Engineer: The target is a PadR family transcriptional regulator, possibly just one domain of it: MKLIKKDYWKSLINMAVIKFLILRTLKTNPLHGYGILNEIKQFTEGCCTPTYGSVYPILKELCEEGYAEVKTSVVNNRERKVYYLTELGETAYYQAKEAWDDILPFLDRIIKEDSSL

The starting minibinder is: SIAAVALDIVDRMIAVVESGGKTHEERMADFDEIINDYSDNPDFNRAMKQLNSGSDKAKVLRAILGLFDPELTAAEELARLEAIRAQVEAVRDQ

Predicted complex (target, then binder):
Amino acid sequence: MKLIKKDYWKSLINMAVIKFLILRTLKTNPLHGYGILNEIKQFTEGCCTPTYGSVYPILKELCEEGYAEVKTSVVNNRERKVYYLTELGETAYYQAKEAWDDILPFLDRIIKEDSSL
Amino acid sequence: SIAAVALDIVDRMIAVVESGGKTHEERMADFDEIINDYSDNPDFNRAMKQLNSGSDKAKVLRAILGLFDPELTAAEELARLEAIRAQVEAVRDQ
């Protein structure tokens, strides 16, 4: 039974937030793919630890749709492919942020009320 | 072919691990660059779009992408890469 397992719910929540977290990460710094993975783990203090296999296809989709772009840059004397957020990607980030701003206060309040029951 | 792409990726990743003297972070950055070299390859991109399928192509690619794991030692990376290489060769020879 999927619904009685916390990991089922955590998986759904992570899928809902991962694209937003990628956009947020790139808004802060251009990064290569593994760097994005590490930043998400660090930023969420380990609560969201996506795999490379889950992040890379999203990065490809964001690039194909114009929300991100990849450029070759020299990092530590090596050429690295680094992802940059485009202007369209910044717009997408702010739209996603506003959607979460609408939802999170209600969820937080409900969860806290149920804990006092 | 996707088999040829997978073998090249694996062989290049093996070379990274066997070169020695790299931290885990340095190996992961090198692995990322290897993956990115195939970002415009049609066989690679087709397989990536079907990554969650049950196909042998998807299983091989998921195993390769599973190398990005902070818990693996260099020896464990190499062992997994050698196993993946054998798997690709076996499927190609069928």
């Amino acid at each position: 039974m999927k619904l009685i397992k916390k990991d089922y719910w955590k998986s759904l929540i992570n899928m809902a937030v991962i694209k937003f977290l990628i956009l947020r990460t790139l808004k802060t710094n251009p990064l290569h793919g593994y760097g994005i993975l590490n930043e998400i783990k660090q930023f969420t203090e380990g609560c969201c630890t996506p795999t490379y296999g889950s992040v890379y296809p999203i990065l490809k989709e964001l690039c194909e749709e114009g929300y991100a772009e990849v450029k070759t840059s020299v990092v530590n004397n090596r050429e690295r492919k680094v992802y940059y957020l485009t202007e369209l990607g910044e717009t997408a980030y702010y739209q996603a942020k506003e959607a979460w701003d609408d939802i999170l206060p209600f969820l937080d309040r409900i969860i806290k009320e149920d804990s006092s029951l | 072919s996707i088999a040829a792409v997978a073998l090249d990726i694996v062989d290049r990743m093996i070379a990274v691990v066997e070169s020695g003297g790299k931290t885990h972070e340095e190996r992961m950055a090198d692995f990322d660059e290897i993956i990115n070299d195939y970002s415009d390859n049609p066989d690679f991109n087709r397989a990536m779009k079907q990554l969650n399928s049950g196909s042998d192509k998807a299983k091989v690619l998921r195993a390769i992408l599973g190398l990005f794991d902070p818990e693996l030692t260099a020896a464990e990376e190499l062992a997994r890469l050698e196993a993946i290489r054998a798997q690709v060769e076996a499927v190609r020879d069928q």

Analyst: All structures and outcomes here are computed rather than measured, with each effect drawn from comparing predicted interfaces.

Engineer: What happens with Asp32Gln and Glu33Tyr, both in the binder's second helix?

Analyst: Predicted binding is greatly reduced. Asp32 hydrogen-bonds to the target's Gly33 backbone and Tyr52. The longer Gln32 keeps the first bond but leaves Tyr52 for target His32 and Lys81. Tyr33 trades a backbone bond to target Lys81 for a bond to Glu79. The loosened hold on Tyr52 may be the cost, though either change could be responsible.

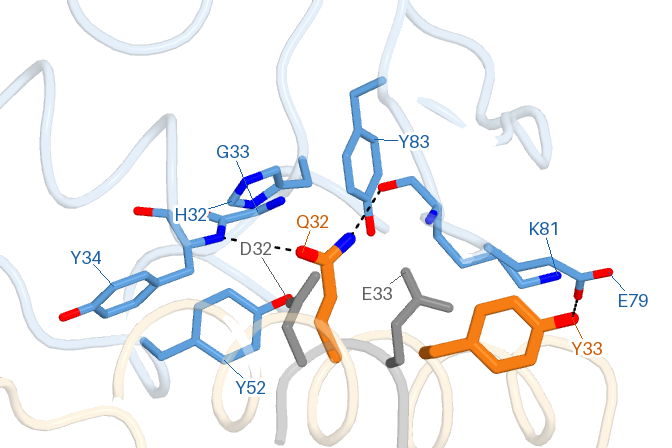
Asp32Gln and Glu33Tyr near target Gly33, Tyr52 and Lys81, with old side chains gray, new ones orange and target residues blue. Here and below, any dashes link polar atoms that lie close in one sampled model; a bond that most other predictions lack is treated as absent in the text.

Engineer: How about Glu25Tyr in helix 2 with Phe68Tyr in helix 4?

Analyst: The pair sharply reduces predicted binding. Position 25 gives up a hydrogen bond to target Asn38 and instead meets target His32 and Tyr34. Tyr68 lies against target Tyr34 and Tyr52 just as phenylalanine does. Its added hydroxyl may be unwelcome there, but the two effects can't be separated.

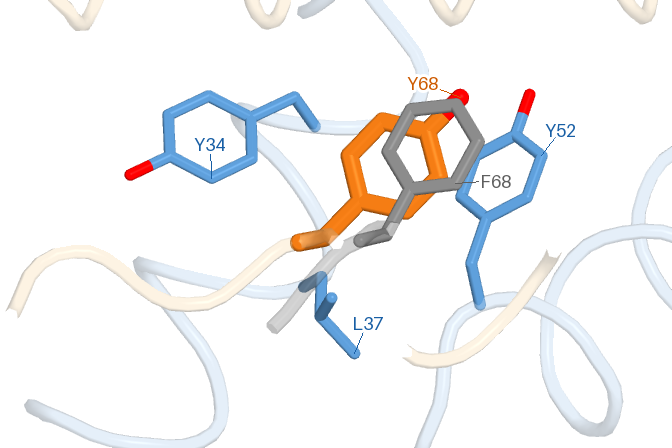
Phe68Tyr beside target Tyr34, Leu37 and Tyr52.

Engineer: Suppose two helix 2 acids become amides, with Asp32Asn and Asp37Gln.

Analyst: Predicted binding is heavily reduced, and the binder has no reliable placement, so new contacts can't be read. In the starting design, Asp37 only grazes target Lys81, while Asp32 bonds to target Gly33 and Tyr52. That makes the lost carboxylate at 32 the likelier cause, though it isn't tested alone.

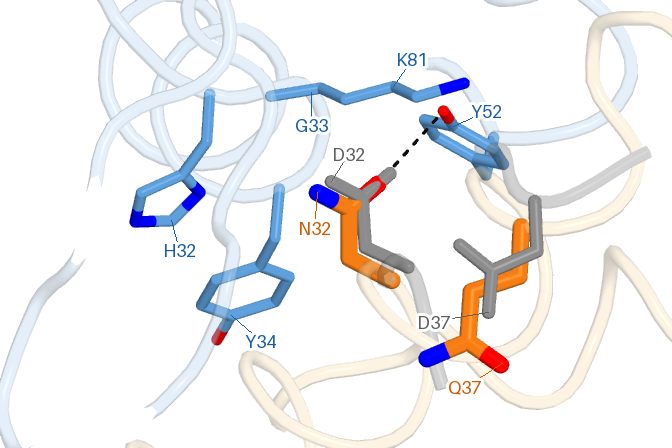
Asp32Asn and Asp37Gln with target Gly33, Tyr52 and Lys81.

Engineer: What do Ala29Arg and Glu33Asn do in that same helix?

Analyst: They leave predicted binding essentially unchanged, so the starting design remains the running best. Arg29 reaches target His32 and Arg80, which alanine hardly contacts, but puts like charges together. Asn33 keeps the backbone bond to target Lys81 and adds one to Glu79. Binder Asp30 loses its salt bridge to Arg80, so gains and losses may cancel.

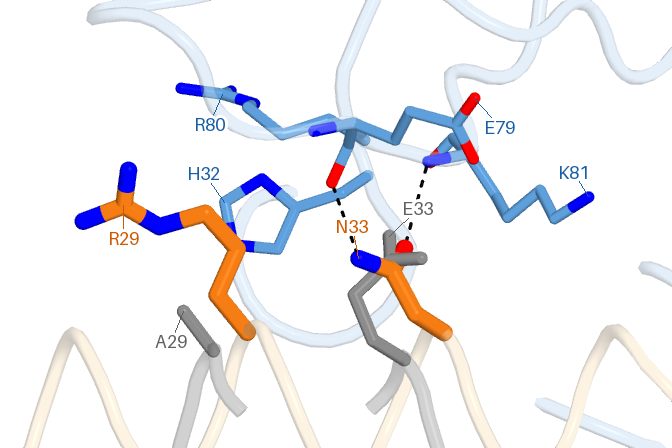
Ala29Arg and Glu33Asn near target His32, Glu79, Arg80 and Lys81.

Engineer: And Leu65Phe alone, in helix 4?

Analyst: Predicted binding is improved, and this candidate becomes the running best. Leucine rests on target Tyr52 and Gly53, and phenylalanine keeps both while extending to Tyr56. Glycine has no side chain, so it plausibly leaves room for a broad ring between the tyrosines. Binder Asn45 also gains a hydrogen bond to target Lys60.

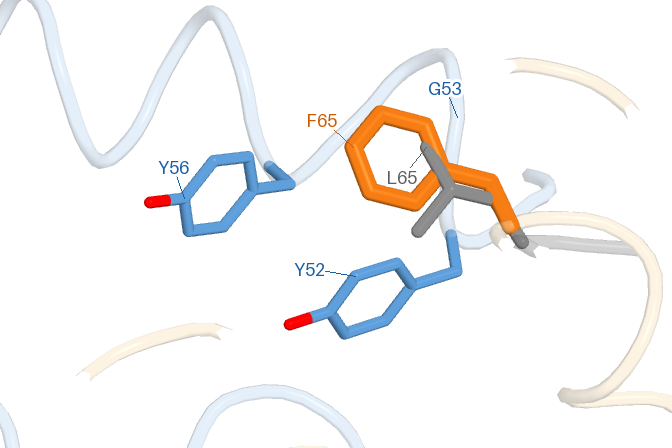
Leu65Phe against target Tyr52, Gly53 and Tyr56.

Engineer: With Phe65 in place, what about Asp32Ser and Ile35Arg in helix 2?

Analyst: Predicted binding is reduced drastically, and no trustworthy complex emerges. Serine may be too short to make Asp32's bonds to target Gly33 and Tyr52. Arginine brings a charge where Ile35 offers a nonpolar surface to target Tyr52 and Tyr56. Either could be enough.

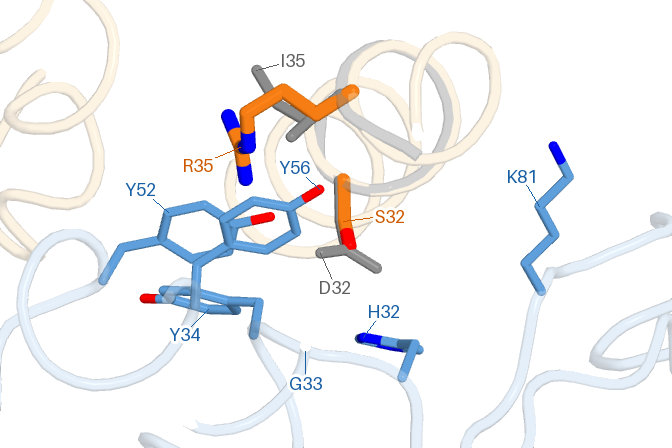
Asp32Ser and Ile35Arg laid onto the earlier design's pose, near target Gly33, Tyr52 and Tyr56.

Engineer: How does Phe68Met fare?

Analyst: There is no real change in predicted binding, and Phe68 stays. Methionine touches the same target residues, Tyr34 and Tyr52, suggesting that a nonpolar side chain can serve without a ring. Neighboring binder Asp69 picks up contacts with target Lys41, Thr51 and Tyr52, to no net benefit.

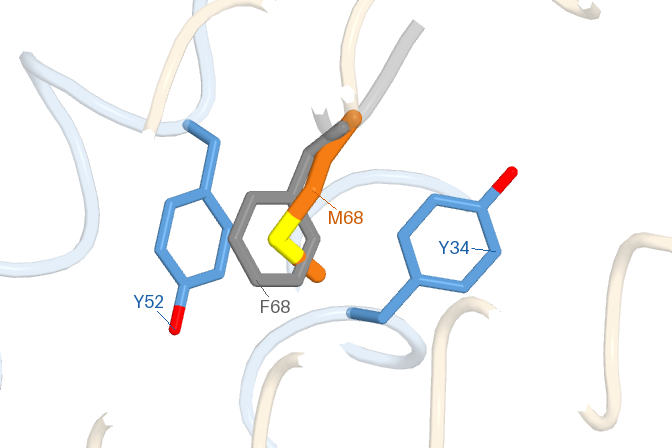
Phe68Met next to target Tyr34 and Tyr52.

Engineer: What if position 65 takes Phe65Val?

Analyst: That reduces predicted binding. Valine still meets target Tyr52 and Gly53 but falls short of Tyr56. Binder Met48 also slips off target Pro57, and Asn45 loses its bond to Lys60. The result supports the idea that reaching Tyr56 matters.

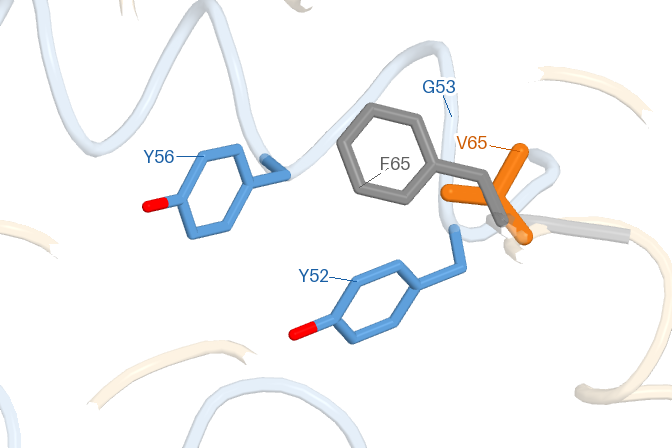
Phe65Val with target Tyr52, Gly53 and Tyr56.

Engineer: Does Met28Tyr in helix 2 make a difference?

Analyst: Predicted binding holds about level, so the change isn't kept. Both side chains lean on target Tyr34. The ring finds no additional partner, and either residue seems able to cover that surface.

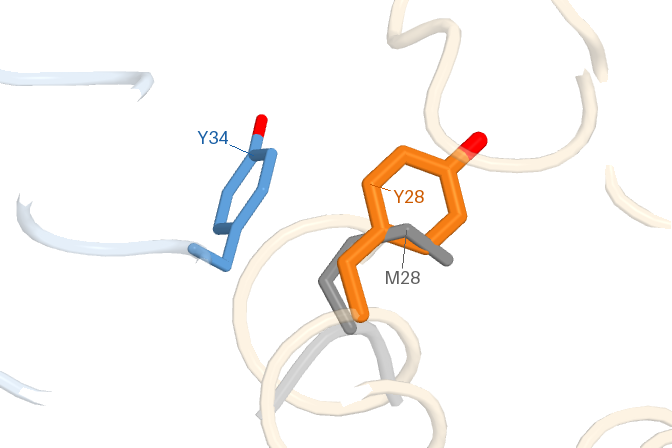
Met28Tyr beside target Tyr34.

Engineer: What comes of Asp30Trp in helix 2 plus Met48Asp in helix 3?

Analyst: A severe reduction in predicted binding, with the binder's position left uncertain. Tryptophan can't replace Asp30's salt bridges to target Arg78 and Arg80. Aspartate puts a charge where Met48 nestles against target Tyr56 and Pro57. Both look like chemical mismatches, but their shares of the loss are unknown.

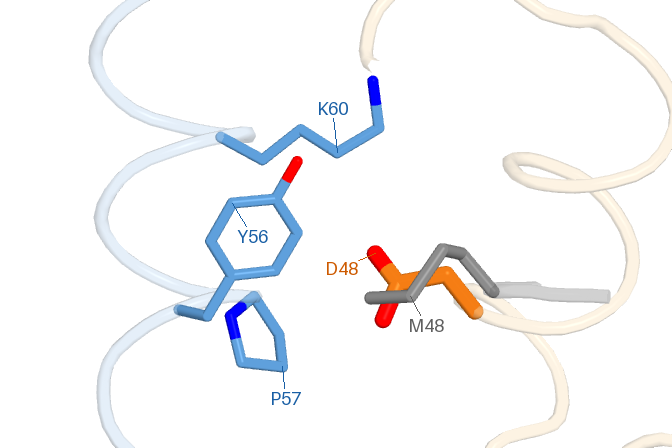
Met48Asp laid onto the earlier design's pose, near target Tyr56, Pro57 and Lys60.

Engineer: How do Glu33Asp and Phe68Leu behave together?

Analyst: They improve predicted binding, and both join Phe65 in the running best. The shorter Asp33 keeps the backbone bond to target Lys81 and forms a salt bridge with Arg80 that glutamate lacks. Leu68 preserves the packing against target Tyr34 and Tyr52, and binder Phe44 gains contact with target Lys60. The salt bridge is an appealing explanation, but this candidate doesn't isolate it.

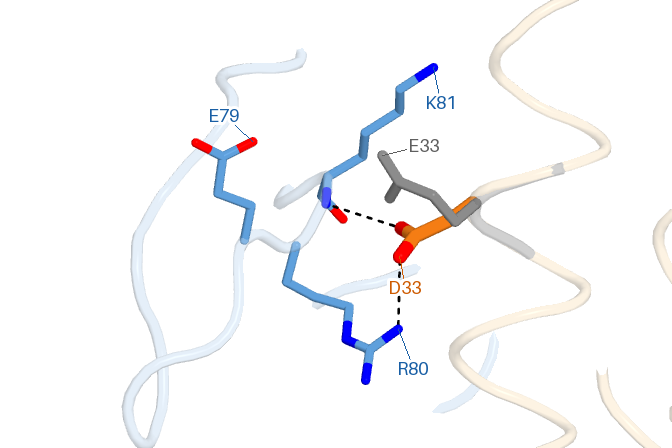
Glu33Asp beside target Glu79, Arg80 and Lys81.

Engineer: From there, what about Ala29Tyr with Asn45Asp, the latter in helix 3?

Analyst: Predicted binding is reduced. In the running best, Ala29 tucks against target His32 and Arg80. Tyrosine adds target Tyr34, while binder Glu25 loses its contact with that ring. Asp45 turns a hydrogen bond with target Lys60 into a salt bridge, but sits near the target's acidic Glu64. Crowding or repulsion could outweigh the new contacts.

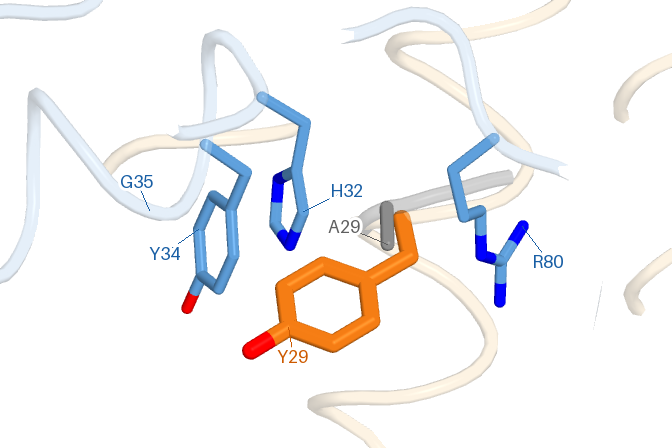
Ala29Tyr among target His32, Tyr34 and Arg80.

Engineer: And Ser39Gly, in the loop after helix 2, combined with Leu68Phe?

Analyst: Predicted binding comes out much the same, and neither change is adopted. Position 39 bonds to target Lys60 through its backbone, which glycine can also do. Phe68 meets target Tyr34 and Tyr52 as leucine does, although binder Asp69 loses its contacts with Thr51 and Tyr52. This hints that Asp33 drives the earlier gain, unless Gly39 masks a difference at 68.

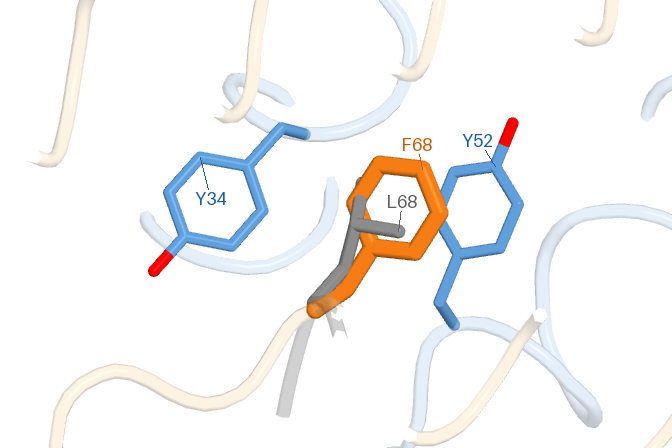
Leu68Phe against target Tyr34 and Tyr52.

Engineer: What is the effect of Phe65Ile?

Analyst: With isoleucine, predicted binding is reduced. It retains only target Gly53, losing both Tyr52 and Tyr56, and binder Phe44 and Asn45 let go of target Lys60. Being nonpolar apparently isn't enough here, since leucine, valine and isoleucine all miss the tyrosine that phenylalanine reaches.

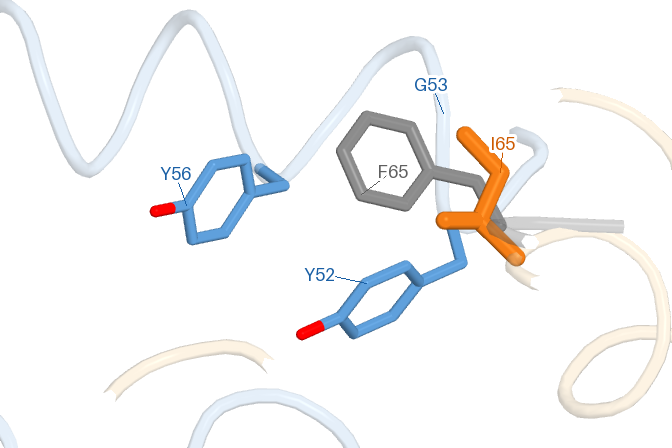
Phe65Ile near target Tyr52, Gly53 and Tyr56.

Engineer: How does Ala29Asp do by itself?

Analyst: It reduces predicted binding. Asp29 gains a hydrogen bond to target His32 but gives up alanine's contact with target Arg80, and binder Asp30 loses its salt bridge to that arginine. Another acid beside Asp30 and Asp33 may disturb their arrangement, even with a positive target residue nearby.

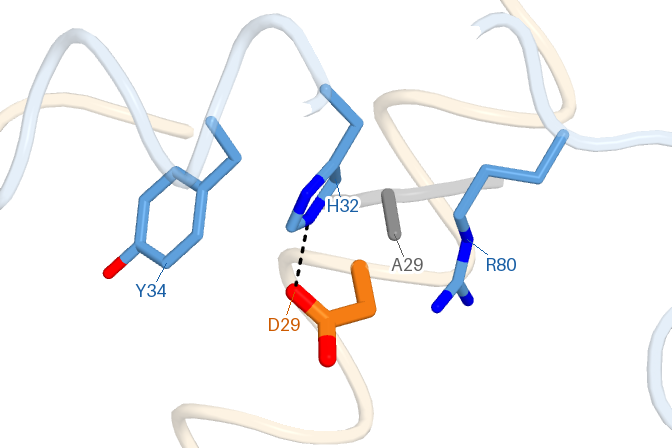
Ala29Asp with target His32, Tyr34 and Arg80.

Engineer: What about Leu68Lys?

Analyst: Predicted binding is reduced by a wide margin. Lysine leaves target Tyr34 and Tyr52 and merely brushes Thr49 and Thr51, while binder Phe65 loses target Tyr56. A charged side chain probably can't settle against those rings, and the disruption seems to spread along the interface.

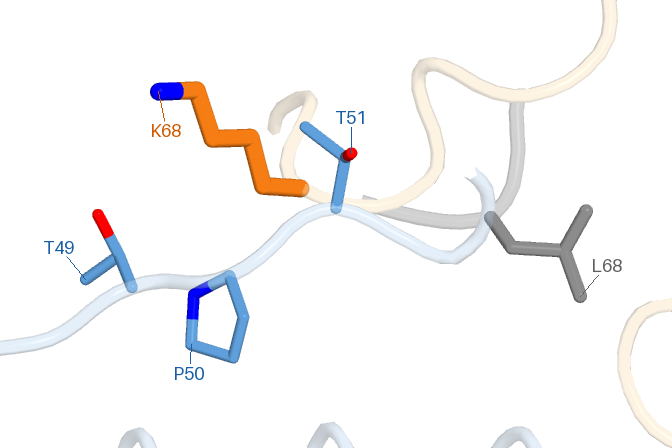
Leu68Lys near target Thr49, Pro50 and Thr51, with the old binder laid onto the new pose.

Engineer: Where do Glu26Ile in helix 2 and Asp69Ser in helix 4 lead?

Analyst: Predicted binding is about unchanged, so the running best stands. Ile26 packs against target Arg78, which glutamate scarcely reaches. Ser69 gives up aspartate's contact with target Thr51 and its bond to the Tyr52 backbone. Either the effects offset each other or neither position matters much.

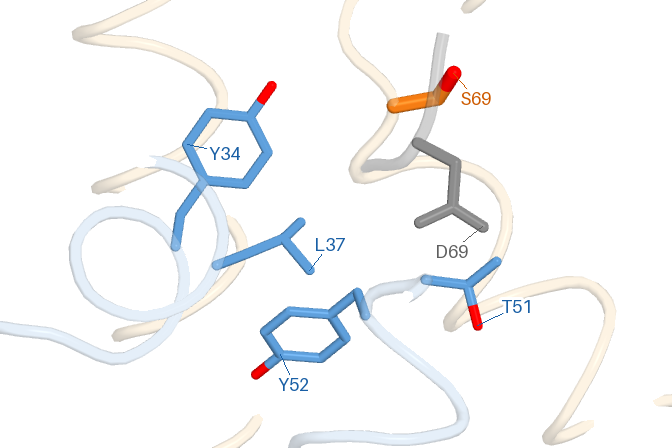
Asp69Ser near target Tyr34, Thr51 and Tyr52.

Engineer: And Met28Tyr paired with Ala29Ser?

Analyst: Together they reduce predicted binding. Tyr28 touches target Leu37 as well as Tyr34, but binder Leu68 loses its contact with Tyr34. Ser29 keeps target Arg80 and loses His32. Met28Tyr alone is neutral in an earlier background, which points toward the serine, though the tyrosine might suit Leu68 less well than Phe68.

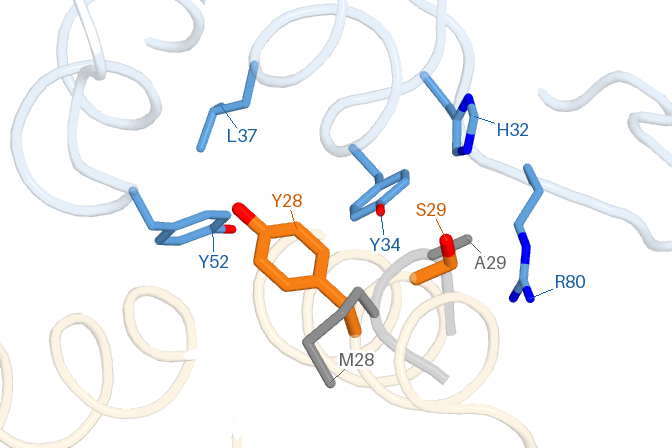
Met28Tyr and Ala29Ser near target His32, Tyr34, Leu37 and Arg80.

Engineer: Which design is best overall?

Analyst: The one carrying Glu33Asp, Leu65Phe and Phe68Leu. Its predicted binding is greatly improved over the start, and its interface is modelled with confidence. The sequence is: SIAAVALDIVDRMIAVVESGGKTHEERMADFDDIINDYSDNPDFNRAMKQLNSGSDKAKVLRAIFGLLDPELTAAEELARLEAIRAQVEAVRDQ

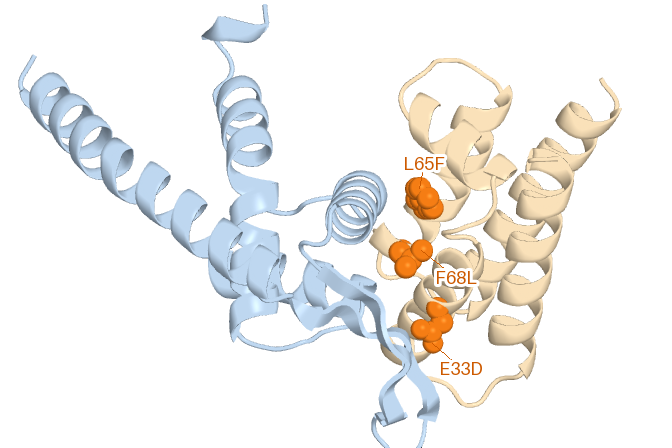
The whole final complex, with the target pale blue, the binder pale orange and side chains that differ from the start as orange spheres.

Engineer: So what does this target want from a binder?

Analyst: The predictions favor nonpolar cover for the target's Tyr34, Tyr52 and Tyr56. The clearest preference is phenylalanine at binder position 65, spanning target Tyr52, Gly53 and Tyr56. Position 68 accepts leucine, phenylalanine or methionine, and binder Met28, Ile35, Phe44 and Met48 complete the cover.

They also favor well-placed aspartates on helix 2. Asp30 and Asp33 pair with the target's Arg78 and Arg80 region, and Asp32 bonds to target Gly33 and Tyr52. Every candidate replacing Asp32 does far worse, though each carries a second change. Alanine suits position 29, where no replacement brings a gain.

The predictions argue against smaller branched side chains at 65, lysine at 68 and an extra acid at 29. Less certainly, they discourage charges at 35 and 48. An added hydrogen bond or salt bridge is no guarantee of better predicted binding when the surrounding contacts suffer.